The starting design was a nanobody (VHH) modelled against a FIMAH domain-containing protein from Acrocarpospora corrugata, lying across a mostly helical face of the target.

Target sequence: MQTVQTVKFSLWTSTDEISALIDRFKAERKLTPAAAVKLQVRSARVMVSEDKGRERDKKKIVKKLERFVEAVNDPKIVSDAQIKATLLRDANALIVENGGTPEN

Starting nanobody: QVQLQESGGGLVQAGGSLRLSCAASGSTFSDLNFGWYRQAPGKEREFVAAIIFTGRTNYADSVKGRFTISRDNAKNTVYLQMNSLKPEDTAVYYCAVITDRYDEAPYWGQGTQVTVSS

This is the structural model for those sequences.
């Protein structure tokens, strides 16, 4: 019997990419350290939900991603329009992949 | 509610080290995110370091490489190891619970004084 492996690895990689982007933007001084912490907390909550979840967790993953999007849309956290667009694109792609509807 | 109690401040010579502790009481220490902030006389409170519930850390540029934040979930305690201290590190250091909720300010401890003499 062959191993069946699939699908969920791309989602895992995408949340790791968001975390790496936040670190890069902080290193480029486009995010303050305090803002980076707030974004990393919300990204980490998505990642933990993915680890625990098999099927029922898609709704929870979407909710956590929506919380992340709320922080990205707060100009006190992310004031640079290019950074905002980059983070929203990745977060909304993950929302759609988990059955949610993207929001601005 | 979470209660925070800082300790470990004091007077130290430049180049020296101190370790600050922050004891947290209340529910679910392991779910919380913690930070250290500091305020020098006549200056605004500034971010120093954070450790989130996963153990991931973040530092202000001015302390990176010299300070290390850590947590011990068994003891409900957060630490700030401060090495290679400089006179400009002189401040009141505050432990804080960092919220991830929109528009919420951190919960603060009462602070501990660190004085670095040259």

Residues are numbered sequentially along each chain, not by an antibody scheme. The binder's N33 (CDR1), F47 (framework), and A50, I52 and F53 (CDR2) covered a target stretch running from P33 through V37 and V41 to V48. Around this patch, the binder's R56, N58, D61 and D100 made polar contacts, including ones to the target's D23, K26, R29 and R45, respectively.

All structures and binding outcomes here were computed, and none has been measured. Each candidate was compared with the parent sequence, meaning the best design up to that point.

D100Q was predicted to be unfavorable for binding. In CDR3, D100 had rested on the target's V41, hydrogen-bonded to R42 through backbone and formed a salt bridge with R45. Glutamine cannot supply that charge, a plausible reason for the decline, although the candidate could not be docked reliably.

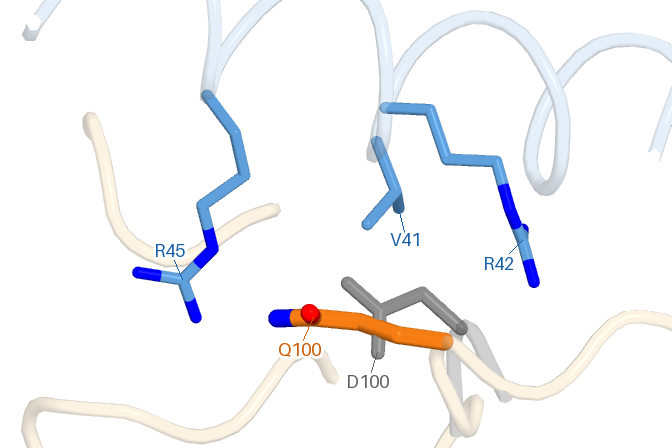
D100Q near the target's V41, R42 and R45, with the old side chain gray, the new one orange and target residues blue, as in all close-ups. The close-ups each come from a single predicted structure, whose polar contacts are dashed; a bond that most other predictions lack is treated as absent in the text.

When introduced into this binder, D100Y impaired predicted binding. Its placement was also uncertain. An aromatic ring might cover the target's V41, but it too would give up the charge pairing with R45.

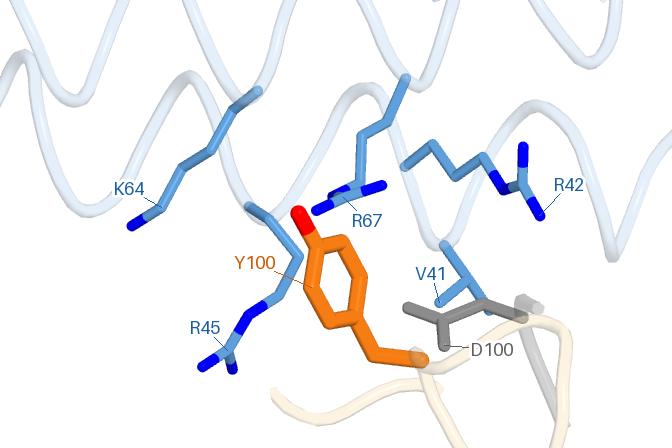
D100Y with the target's V41, R42, R45, K64 and R67.

For modelled binding, A50G was harmful. The alanine's methyl group had sat against the target's V37, and removing it may have left a gap or loosened CDR2. No dependable pose emerged to distinguish these explanations.

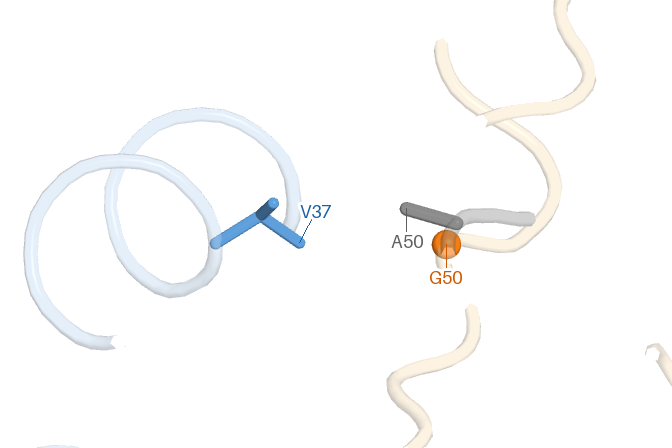
A50G beside the target's V37.

The R56F/D100L candidate was expected to bind far less strongly than the parent sequence. R56 had hydrogen-bonded to the target's S19, paired with D23 and leaned on Q40. With D100 also replaced, hydrophobic side chains took over from salt bridge partners on both sides of the patch. The pose was unresolved, and the loss cannot be divided between the mutations.

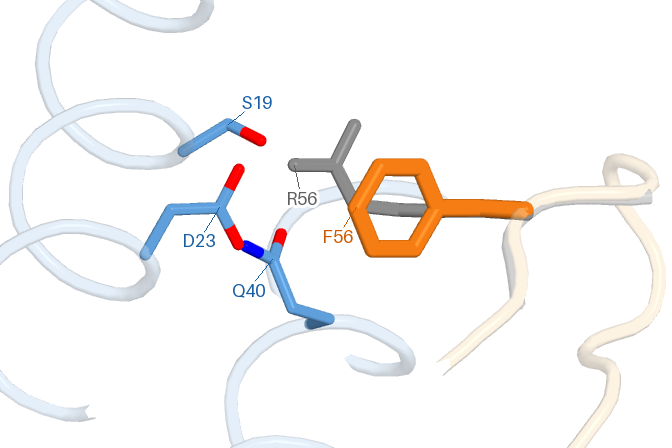
R56F overlaid on the parent's pose, with the target's S19, D23 and Q40.

N33M/R56Y came out as unfavorable in the prediction, without a trustworthy pose. Methionine added bulk where N33 had touched the target's V41, while tyrosine removed the positive charge facing D23. Either could have been responsible.

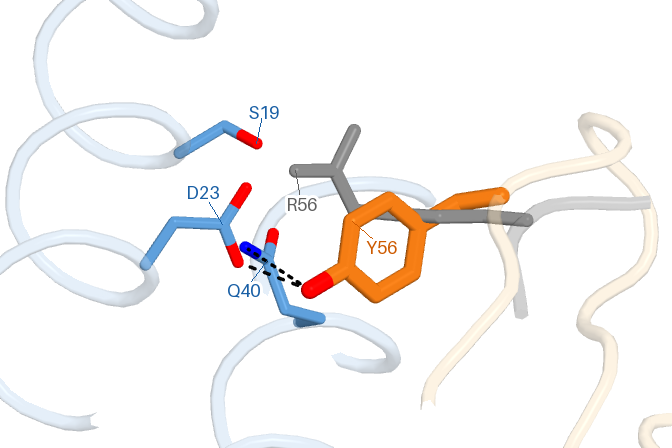
R56Y with the target's S19, D23 and Q40.

Introducing F53D severely impaired predicted binding. The phenyl ring had lain over the target's A44, R45 and V48. Aspartate might seem a partner for that arginine, but the complex could not be placed with confidence, suggesting that this spot needs nonpolar coverage more than an opposite charge.

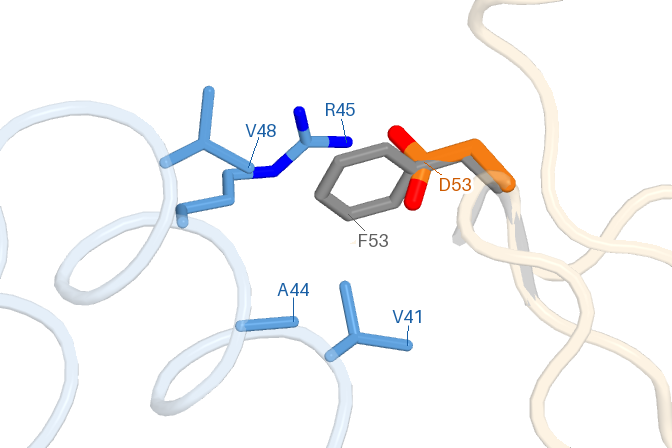
F53D overlaid on the parent's pose, with the target's V41, A44, R45 and V48.

Y59H/D100Y was harmful to computed binding and left the pose uncertain. In CDR2, Y59 had only grazed the target's K26 and P33. Since D100Y was already unfavorable alone, little could be learned about the histidine.

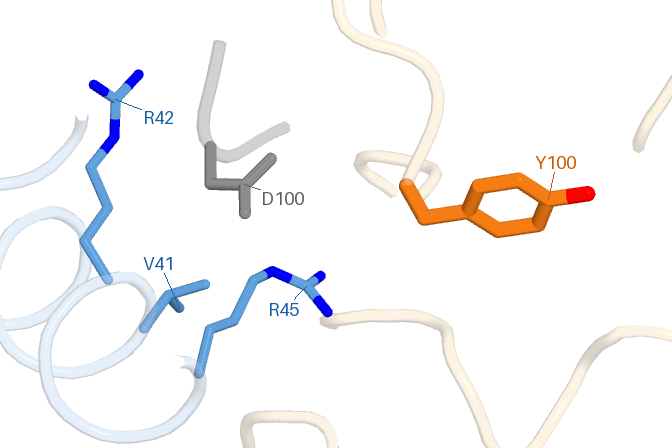
D100Y overlaid on the parent's pose, with the target's V41, R42 and R45.

The D31T candidate was predicted to bind about as strongly as the parent sequence, and was not kept. In CDR1, D31 had only brushed the target's R45, and threonine made no lasting contact. This acid apparently mattered much less than D100.

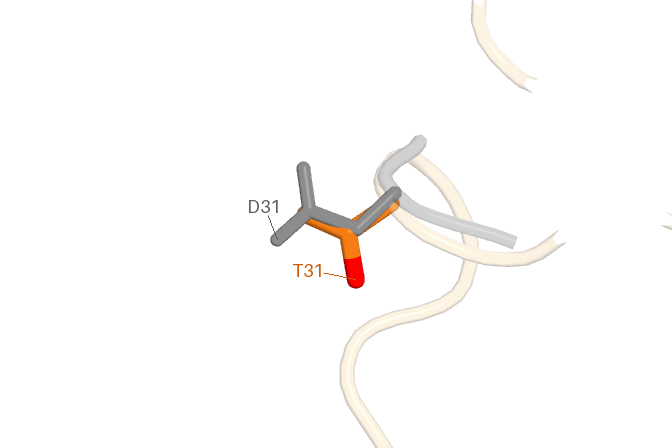
D31T, with no target residue close enough to be drawn.

Y59S/D100N was strongly unfavorable in the model, with no reliable pose. Asparagine keeps roughly the shape of aspartate without its charge, so the result fitted a need for the salt bridge to the target's R45. Losing the ring of Y59 may also have contributed.

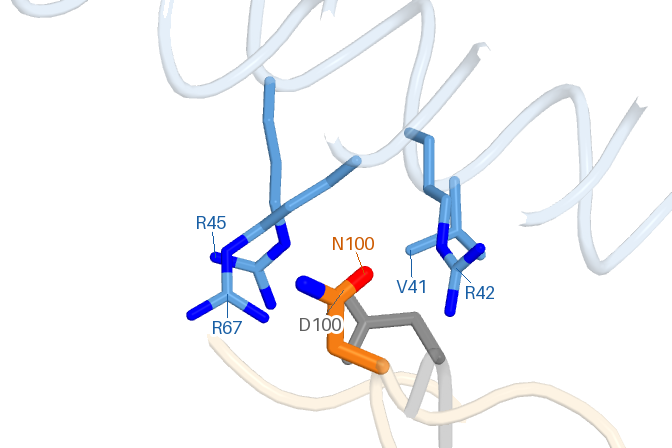
D100N with the target's V41, R42, R45 and R67.

In this binder, D103N/E104S weakened predicted binding. Neither CDR3 acid had held a steady contact with the target, and the candidate's placement was unclear, so the contacts did not explain the result. Loop shape or longer-range electrostatics may have been involved.

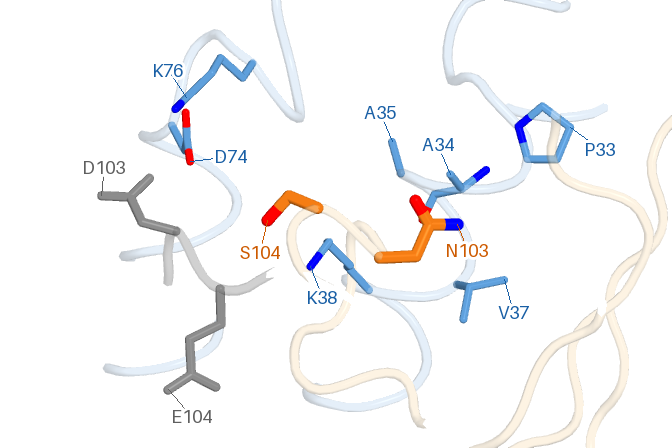
D103N/E104S overlaid on the parent's pose, with the target's P33, A34, A35, V37, K38, D74 and K76.

For predicted binding, R56K was highly beneficial, and it became the parent sequence. Lysine retained the salt bridge with the target's D23 and the packing against Q40, giving up the hydrogen bond to S19. That bond was evidently dispensable. The slimmer cation may fit better, though the contacts alone did not account for so large a gain.

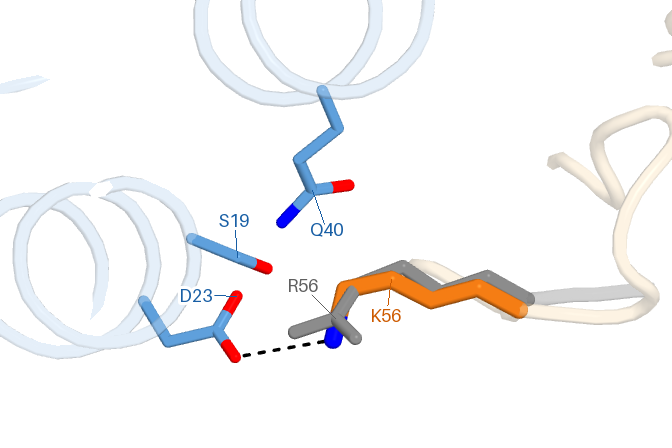
R56K with the target's S19, D23 and Q40.

The I52Y candidate was expected to bind far more weakly than its parent. I52 had packed against the target's V41 in the middle of the interface. No credible pose was found, and a long, hydroxyl-tipped ring was probably too much for a space that suited isoleucine.

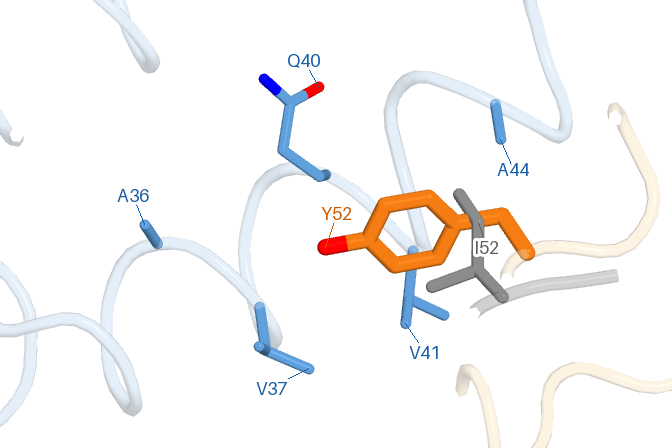
I52Y with the target's A36, V37, Q40, V41 and A44.

N58L was favorable for modelled binding and joined R56K in the parent sequence. Asparagine had hydrogen-bonded to the target's K26 and the backbone of P33, besides touching V37. Leucine instead packed against A36, V37 and Q40, and the binder's I52 also reached Q40. Extending the nonpolar patch seems to have outweighed those hydrogen bonds, along with contacts lost from the binder's D31 to the target's R45 and from the binder's F47 to A34.

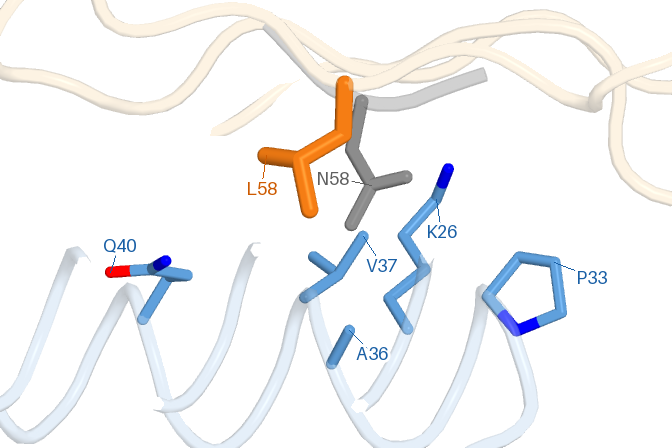
N58L with the target's K26, P33, A36, V37 and Q40.

Introducing F53S/L58N greatly impaired predicted binding and gave no settled pose. It undid the leucine gain and removed the ring covering the target's A44, R45 and V48. Both mutations plausibly hurt by stripping nonpolar surface from CDR2.

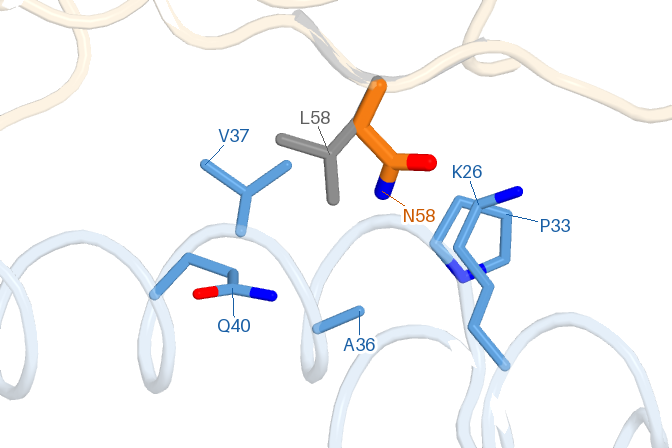
L58N overlaid on the parent's pose, with the target's K26, P33, A36, V37 and Q40.

D31R/K56R was very harmful to computed binding. The restored R56 hydrogen-bonded to the target's S19 and Q40 but did not keep lysine's salt bridge to D23. The binder's R31 made a backbone hydrogen bond to the target's R45 while bringing like charge into that area, and the binder's D100 lost its bond to R42. Given the earlier gain from R56K, the reversal could explain much of the loss, though D31R was not tested alone.

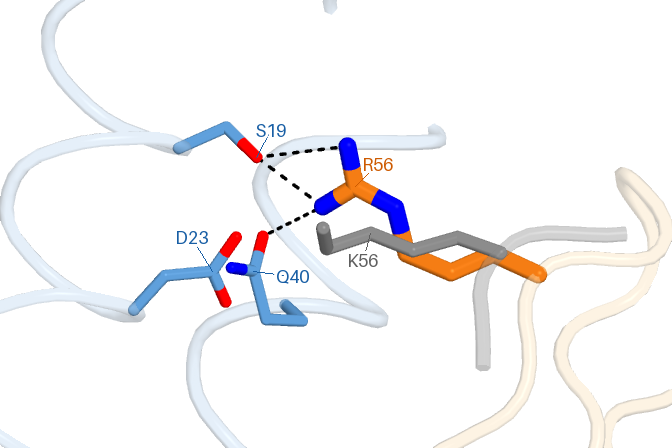
K56R with the target's S19, D23 and Q40.

The N33S/P106S candidate was predicted to bind more strongly than the parent sequence and replaced it. Serine only skimmed the target's V41, where N33 had packed, and position 106 in CDR3 made no steady contact before or after. The binder's D31 regained its backbone hydrogen bond to the target's R45, and the binder's F47 returned to A34. Meanwhile, D100 lost its bond to the target's R42, and the binder's K64 came near the like-charged K26. The loops may have settled differently, but neither mutation could be credited individually.

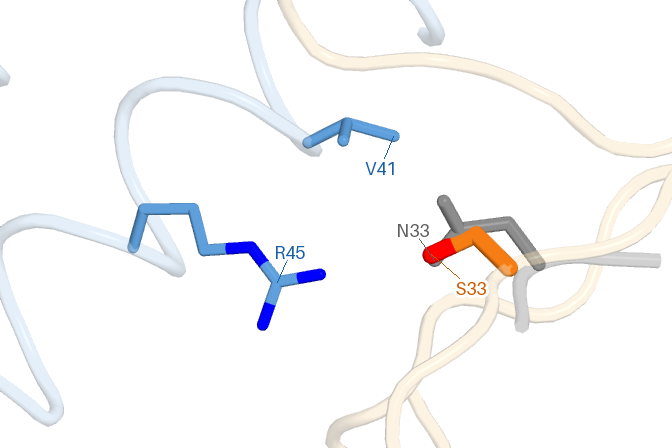
N33S with the target's V41 and R45.

F53Q/R101W was unfavorable by prediction. Glutamine made only glancing contact with the target's A44, R45 and V48. Tryptophan removed the like-charge encounter between the binder's R101 and the target's R67, but also their packing, and hardly reached R42. The binder's Y102 came away from the target's E70 and A71. Any electrostatic relief apparently failed to cover the lost packing.

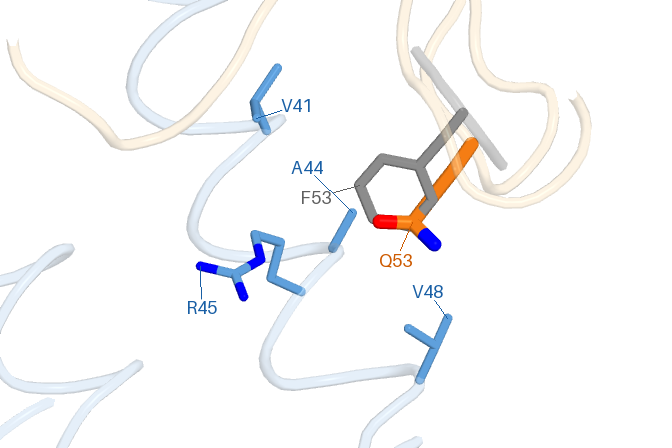
F53Q with the target's V41, A44, R45 and V48.

On its own, F53V impaired modelled binding. Valine held the target's V48 but not A44 or R45. The binder's T54 and I98 picked up the target's A44 and V41, respectively, yet Y102 again left E70 and A71, and the binder's D31 lost its bond to R45. Hydrophobicity alone seemed insufficient at position 53 without the ring's breadth.

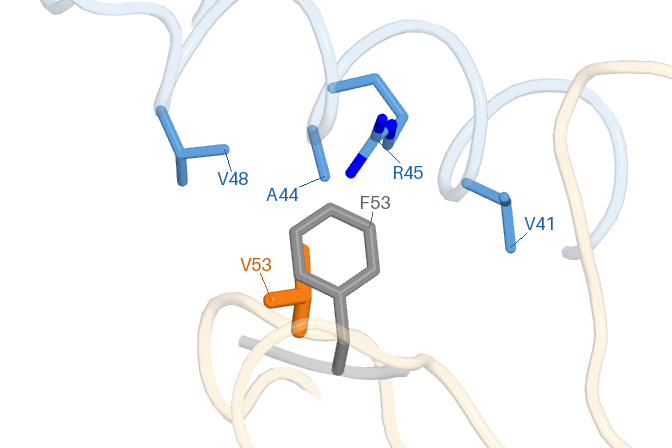
F53V with the target's V41, A44, R45 and V48.

The best design overall carried N33S/R56K/N58L/P106S. It had a confidently modelled interface and was predicted to bind far better than the starting nanobody.

Final sequence: QVQLQESGGGLVQAGGSLRLSCAASGSTFSDLSFGWYRQAPGKEREFVAAIIFTGKTLYADSVKGRFTISRDNAKNTVYLQMNSLKPEDTAVYYCAVITDRYDEASYWGQGTQVTVSS

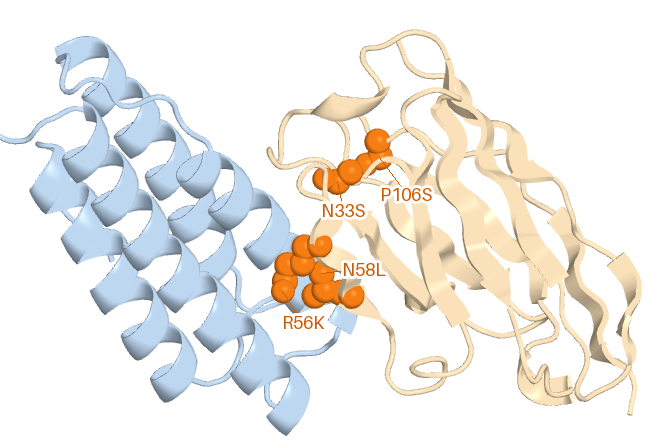
The final complex, with the target pale blue, the binder pale orange and side chains that differ from the start shown as orange spheres.

For this target, the predictions favor close nonpolar coverage of the helix carrying V37, V41 and V48. On the binder, that means alanine at 50, isoleucine at 52, phenylalanine at 53 and leucine at 58, supported by F47 and I98. They also favor complementary charges at the edges: lysine at 56 facing the target's D23, and aspartate at 100 facing R45. The binder's D61 paired with the target's R29, and its Y102 met E70, A71 and D74, but neither position was varied. Serines at 33 and 106 were supported only as a pair, while position 31 tolerated threonine.

The predictions argue against uncharged residues at binder positions 56 and 100, smaller or polar residues at 53, glycine at 50, tyrosine at 52, and neutralizing D103 and E104 together. Hydrogen bonds at 56 and 58 were not worth preserving for their own sake, since the model preferred side chains that gave them up while keeping the salt bridge or extending the packing.